# Reading a nanobody's interface with a hemerythrin-like domain

The starting design is a 113-residue nanobody that rests against a helical face of its target, a hemerythrin-like domain-containing protein from Rhodospirillales.

Target sequence: MQDGQAEMDGEHRIQVGLIAALERALEAGASADEVRALVEQLLDFTDVHFMSEMVLMRFAAYPDIGGHETEHDRLMEQLRRIQAGFDLGDSDVMMAESQVLRHLLVEHIRTHDLLFSQFMSTQAAPA

Starting nanobody: QVQLQESGGGLVQAGGSLRLSCAASGNTHSLFIMGWYRQAPGKEREFVAAINLFGGASYADSVKGRFTISRDNAKNTVYLQMNSLKPEDTAVYYCASMNGDYWGQGTQVTVSS

In silico complex, binder last:
Amino acid sequence: MQDGQAEMDGEHRIQVGLIAALERALEAGASADEVRALVEQLLDFTDVHFMSEMVLMRFAAYPDIGGHETEHDRLMEQLRRIQAGFDLGDSDVMMAESQVLRHLLVEHIRTHDLLFSQFMSTQAAPA
Amino acid sequence: QVQLQESGGGLVQAGGSLRLSCAASGNTHSLFIMGWYRQAPGKEREFVAAINLFGGASYADSVKGRFTISRDNAKNTVYLQMNSLKPEDTAVYYCASMNGDYWGQGTQVTVSS
């Protein structure tokens, strides 16, 4: 259980790093090919990560799985807005939507880490 | 740290094929997204392909359908299969981590007409 949390924390770092890489690429005027690759990789990683997170929560019988699934849906919608901005060739929209995603993701990570870690600590606490 | 080492470059005639390899060593657990870039003389380095730990691949439009990126996670090695090579593919090819600042030293690919 503790190893699963450490793995999730590492994956959160990768997610934030990918968003930062996308923002840096947009600011630097990187090619459409590189920007598309970053968007594709961010979508693919985030989808897999959220699935892994839901599996961990179900295994641990976390009480508020539904609330977290709703948060995941909101974050995935934000990712789709970034992709739509790319499809339109609108780097300003992509940057704005990326900044919104980063804010929402950081708050999700902070809230998720606190609440889930507290729950897992009560499950592992000495008798 | 991470060390990346490319191999497999060389001289090939147009229409030919080459396979590049990138062996990673060191602290490789941080290498979630690996990629290939290339730089022709007098040009800026450009993106070629990327692959994540789960096998999802992304390609520059100019190589899509001709190049295939793959990885063997057990060997910490990423491959670039380059088919239907054109003279404009002539460049130094660099292996790199897309989510970090690790770069190989590069391998020369020369496609003669």

Numbering is sequential along each chain and follows no antibody scheme. In CDR1, the binder's Phe32 lies against the target's Ile14 and Phe45, and its Ile33 against Leu18 and Gln41. In CDR2, Asn52, Gly56 and Ser58 all hydrogen-bond to the target's Gln41. Met98 of CDR3 touches the target's Leu38, while the framework's Tyr37 and Phe47 cover the area around the target's Glu34.

All structures and outcomes here are computed, and none is measured. Each candidate carries mutations in the binder and is compared with the best design so far.

## Around the target's Leu18 and Gln41

Is glutamine in place of Ile33, with threonine in place of Met98, harmful or helpful to the complex? Very harmful, the prediction says. The original side chains meet the target's Leu18 and Leu38, and the candidate has no reliable pose. Both replacements are more polar and may suit those leucines poorly, though their effects cannot be separated.

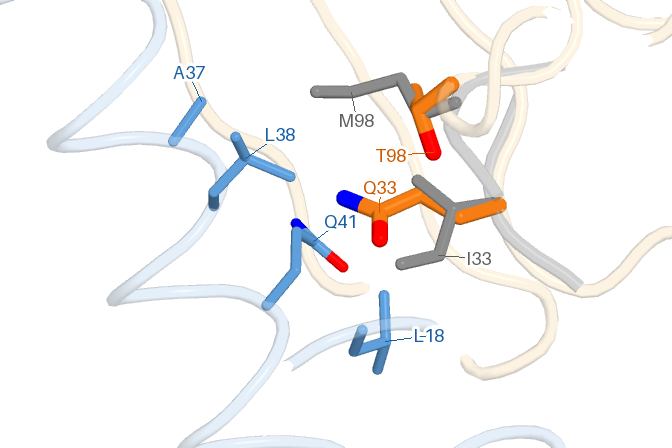
Gln33 and Thr98 laid onto the earlier pose near the target's Leu18, Leu38 and Gln41, with old side chains gray, new ones orange and target residues blue. Each close-up shows one of several predicted models, with close polar atoms joined by dashes; only those that persist from model to model count as bonds in the text.

How would binding shift if the binder took on leucine in place of Ile33? It is predicted to strengthen. Leucine touches the same target residues, Leu18 and Gln41, so the contacts alone do not explain the gain. Branching farther from the backbone may give a better fit. Leu33 is carried forward.

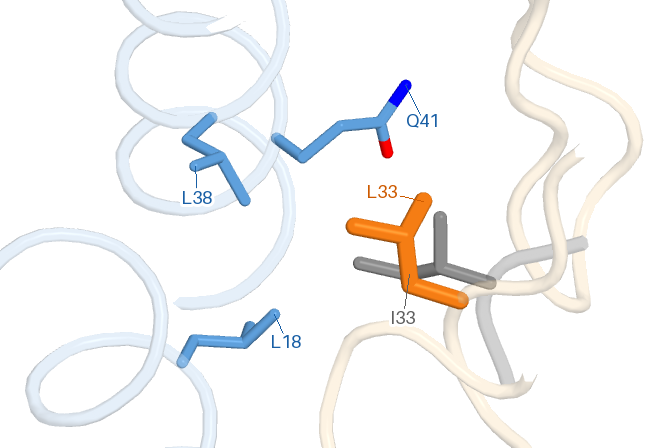
Leucine in place of Ile33, beside the target's Leu18, Leu38 and Gln41.

Does tryptophan in place of Asn52, with valine in place of Met98, match the best design so far? No, it is predicted to fall far short. Asn52 hydrogen-bonds to the target's Gln41 and Met98 reaches its Leu38, but the candidate cannot be placed with confidence. Tryptophan may be too bulky, valine too short, or both.

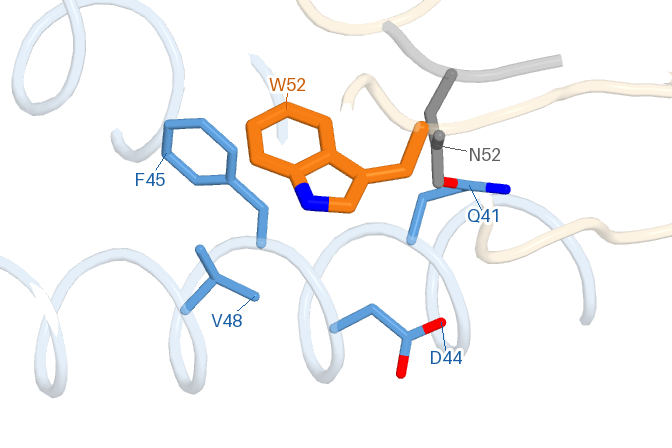
Tryptophan in place of Asn52, with the target's Gln41, Asp44, Phe45 and Val48.

With tyrosine in place of Phe32 and serine in place of Asn52, would the binder lose its grip? Yes, the modelled grip loosens greatly, and no dependable pose emerges. Phe32 now rests on the target's Ile14 and Leu18, where an added hydroxyl could be unwelcome. Serine also shortens the side chain facing the target's Gln41, so this pair cannot settle the cause.

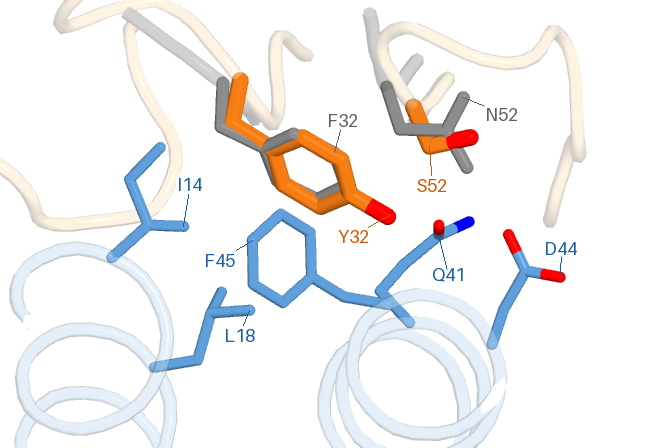
Tyr32 and Ser52, with the target's Ile14, Leu18, Gln41 and Phe45.

Is histidine in place of Gly56, with tyrosine in place of Asp101, bad news for binding? Yes, predicted binding suffers. His56 keeps the backbone hydrogen bond to the target's Gln41 and adds a hydrogen bond and packing with Asp44. Tyr101 only grazes the target's Arg24, where Asp101 had no steady partner, and the binder's Met98 leaves the target's Leu38. New contacts at one site evidently need not repay a loss elsewhere.

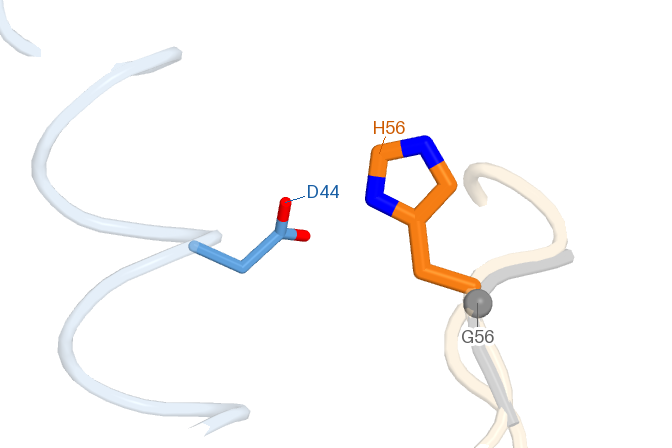
Histidine in place of Gly56, beside the target's Asp44.

Is tyrosine in place of Phe32 harmful or helpful when paired with leucine in place of Asn52? Harmful, by prediction. Tyr32 keeps the target's Ile14 but trades Leu18 for Gly17. Leu52 settles against the target's Leu18 and Phe45, giving up the hydrogen bond to Gln41, and the binder's Phe54 loses the target's Val48. The new nonpolar packing seems insufficient compensation.

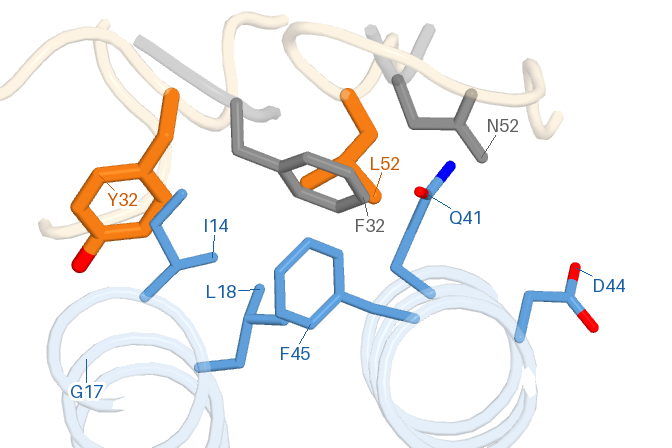
Tyr32 and Leu52, with the target's Ile14, Gly17, Leu18, Gln41 and Phe45.

Does lysine in place of Phe32, with serine in place of Ala57, harm or help the complex? It does great harm in the model, leaving the pose uncertain. Ala57 only brushes the target's Gln41, whereas Phe32 covers Ile14 and Leu18. A charge on that nonpolar patch is the likelier problem, although lysine is not tested alone.

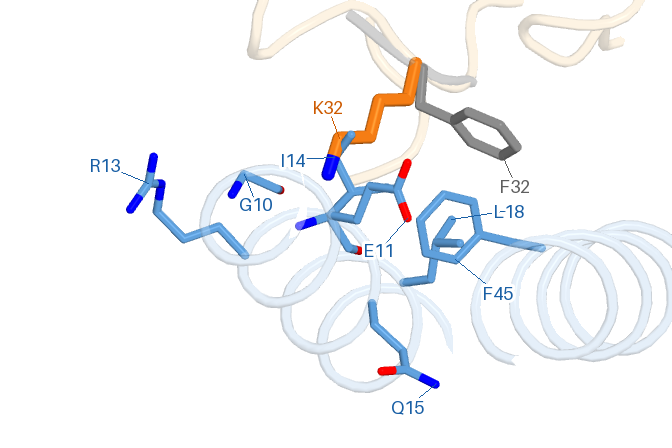
Lysine in place of Phe32, laid onto the earlier pose near the target's Arg13, Ile14, Leu18 and Phe45.

## The target's arginines and the nonpolar patch

How would binding shift with aspartate in place of Ser30 and leucine in place of Met98? It is expected to strengthen greatly. Ser30 had no steady contact, but Asp30 forms a salt bridge with the target's Arg13. Leu98 keeps the target's Leu38 and adds a backbone hydrogen bond to Arg24. Nearby, the binder's Asn99 meets the target's Gly17, and its Asp101 forms a salt bridge with Arg24.

CDR2 gives something up: Phe54 leaves the target's Val48, and Gly56 and Ser58 lose hydrogen bonds to Gln41 and Glu40, respectively. Pairing two target arginines with carboxylates plausibly outweighs this. The mutations share the credit, and both are carried forward.

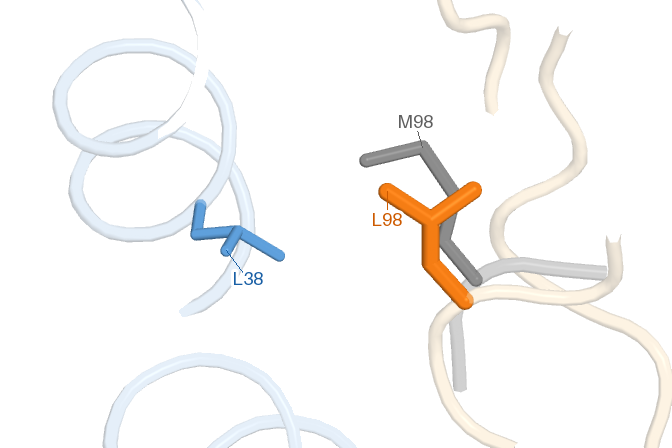
Leucine in place of Met98, beside the target's Leu38.

Does asparagine in place of Leu98 clear this new bar? No, it falls short in the prediction. Asn98 loses the target's Leu38 and the backbone bond to Arg24, which it now merely skims. The pose shifts, parting the binder's Asp30 from Arg13, Phe32 from Phe45 and Leu33 from Leu18. New contacts with the target's Gly17, Asp44 and Phe45 do not make up for it. Since asparagine is about leucine's size, its polarity is the probable cause.

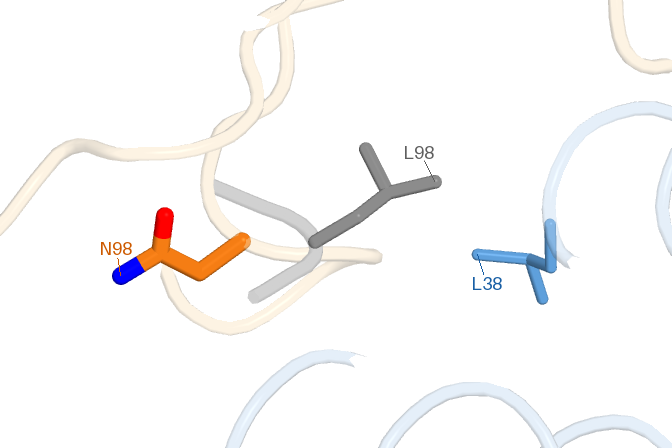
Asparagine in place of Leu98, beside the target's Leu38.

Would asparagine in place of Phe32 and threonine in place of Leu33 loosen the grip? Yes, severely, according to the model, which finds no convincing pose. The original pair covers the target's Ile14, Leu18, Phe45 and Gln41. Two smaller, polar side chains probably bury too little of this largely greasy surface.

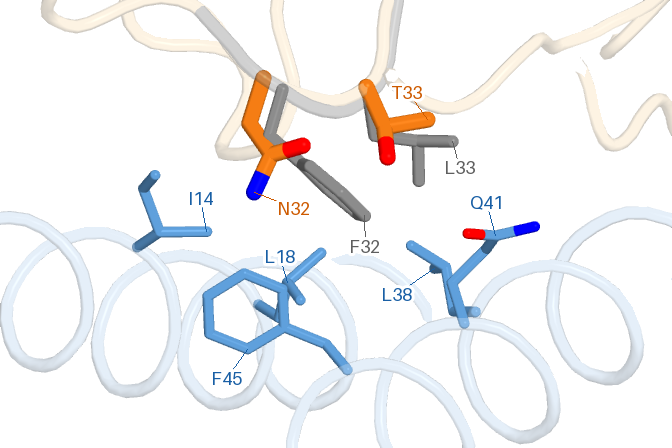
Asn32 and Thr33 laid onto the earlier pose near the target's Ile14, Leu18, Gln41 and Phe45.

Is asparagine in place of Leu33, with arginine in place of Tyr59, bad news? Yes, predicted binding suffers badly, and the placement becomes unreliable. Leu33 sits against the target's Leu18 and Gln41, while Tyr59 lightly touches the target's Asp33 and Arg36. Lost nonpolar packing could explain the result, as could a positive charge near Arg36.

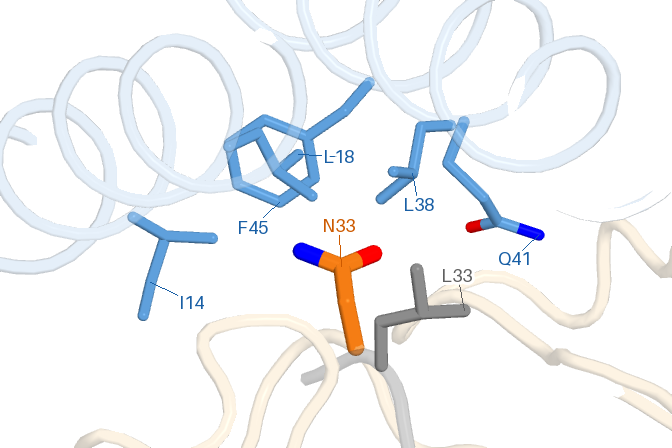
Asparagine in place of Leu33, with the target's Leu18, Leu38 and Gln41.

Are tyrosine in place of Ser58 and phenylalanine in place of Leu98 harmful or helpful? Very harmful, apparently, in a prediction that yields no trustworthy pose. Ser58 fits against the target's Ala37, and Leu98 against its Leu38. An aromatic ring might crowd either spot.

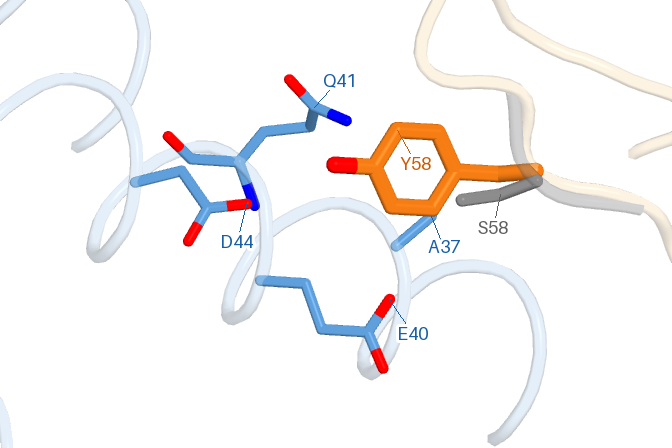
Tyrosine in place of Ser58, laid onto the earlier pose near the target's Ala37, Glu40 and Gln41.

Does threonine in place of Asp30, with valine in place of Phe32, harm or help the complex? The computed harm is large. Thr30 loses the salt bridge to the target's Arg13, and Val32 reaches Ile14 but no longer Leu18 or Phe45. The binder's Asn99 and Asp101 also let go of the target's Gly17 and Arg24. CDR2 regains its contacts with the target's Val48, Gln41 and Glu40, which suggests that these are worth less than what CDR1 and CDR3 have lost.

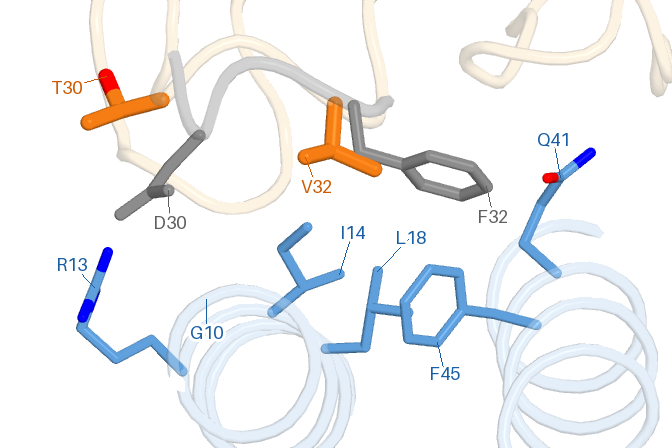
Thr30 and Val32, with the target's Arg13, Ile14, Leu18 and Phe45.

## The polar patch and neighboring loop positions

How would binding shift with serine in place of His29 and asparagine in place of Ser58? It would probably strengthen, the model says. Position 29 has no steady target contact either way. Asn58 stays against the target's Ala37 and adds hydrogen bonds to Glu40 and Gln41, while the binder's Gly56 recovers its backbone bond to Gln41. The longer reach of the amide is the likely explanation, though it is not isolated. Both mutations are carried forward.

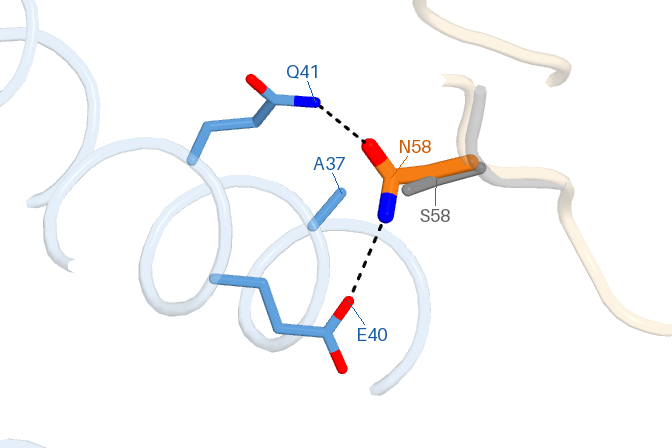
Asparagine in place of Ser58, with the target's Ala37, Glu40 and Gln41.

Is a candidate with phenylalanine in place of Leu31 at least as good as the best design so far? Yes, it is predicted to roughly match it. Neither side chain holds steady contact with the target, so the ring presumably has nothing to gain. Leu31 stays.

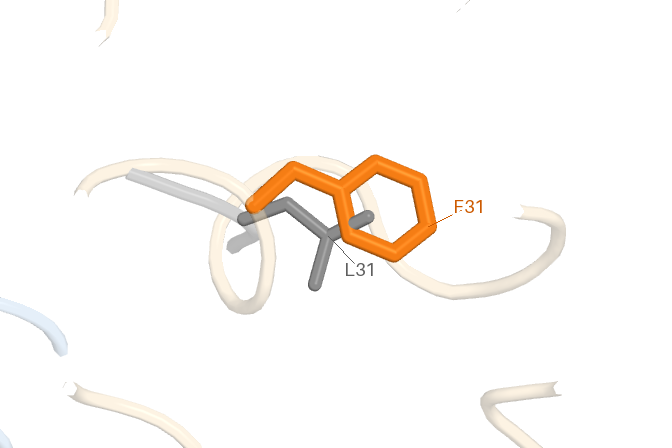
Phenylalanine in place of Leu31, with no target residue close enough to be drawn.

Would isoleucine in place of Leu98 and histidine in place of Asn99 cost the binder its grip? Yes, the predicted grip is far looser and the pose is in doubt. Leu98 engages the target's Leu38 and Arg24, and Asn99 lies against Gly17 and Leu18. Isoleucine's branch near the backbone or histidine's larger ring may disturb this close fit.

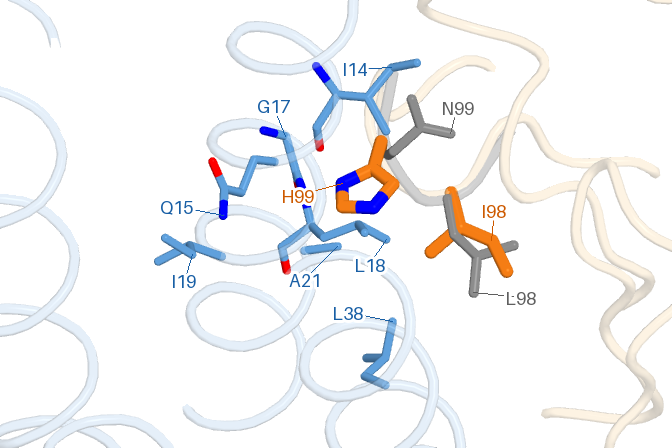
Ile98 and His99 laid onto the earlier pose near the target's Gly17, Leu18, Ala21 and Leu38.

Is serine in place of Asn52, on its own, bad news for binding? No, the prediction is about neutral. Ser52 keeps the hydrogen bond to the target's Gln41 while losing the packing against it, and the binder's Phe54 gains the target's Phe45 and Val48. This tolerance casts suspicion on Tyr32 in the earlier tyrosine and serine pair, although the surrounding design has since changed. Asn52 stays.

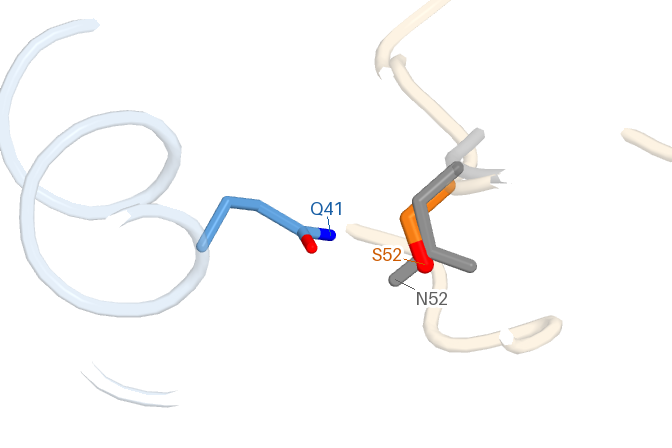
Serine in place of Asn52, beside the target's Gln41.

## The whole interface

The best design overall carries Ser29, Asp30, Leu33, Asn58 and Leu98. Its interface is confidently modelled, and it is predicted to bind far better than the starting design.

Final nanobody: QVQLQESGGGLVQAGGSLRLSCAASGNTSDLFLMGWYRQAPGKEREFVAAINLFGGANYADSVKGRFTISRDNAKNTVYLQMNSLKPEDTAVYYCASLNGDYWGQGTQVTVSS

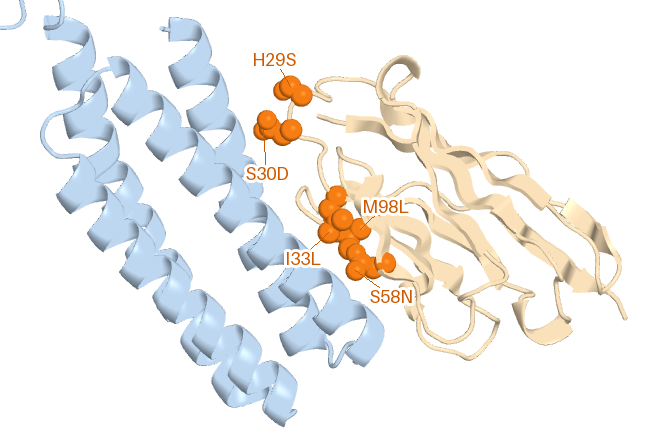
The whole final complex, with the target pale blue, the binder pale orange and the side chains that differ from the start as orange spheres.

What does this target want from a binder? The predictions favor nonpolar cover for its Ile14, Leu18, Leu38 and Phe45, supplied by the binder's Phe32, Leu33 and Leu98. Single mutations support leucine over isoleucine at 33 and over asparagine at 98. Every candidate replacing Phe32 fares worse, though each has a second mutation.

Around that core, they favor carboxylates at binder positions 30 and 101, facing the target's Arg13 and Arg24. They also favor compact hydrogen-bonding residues toward its Glu40 and Gln41: asparagine at 58, and asparagine or serine at 52, helped by the backbone of Gly56. The framework's Tyr37 and Phe47 remain against the target's Glu34, but their importance is untested.

The predictions discourage polar or charged side chains at binder positions 32, 33 and 98. More tentatively, since the evidence comes from paired mutations, they discourage shrinking position 32, placing bulky rings at 52, 58, 98 or 99, and using side chains that branch near the backbone at 98.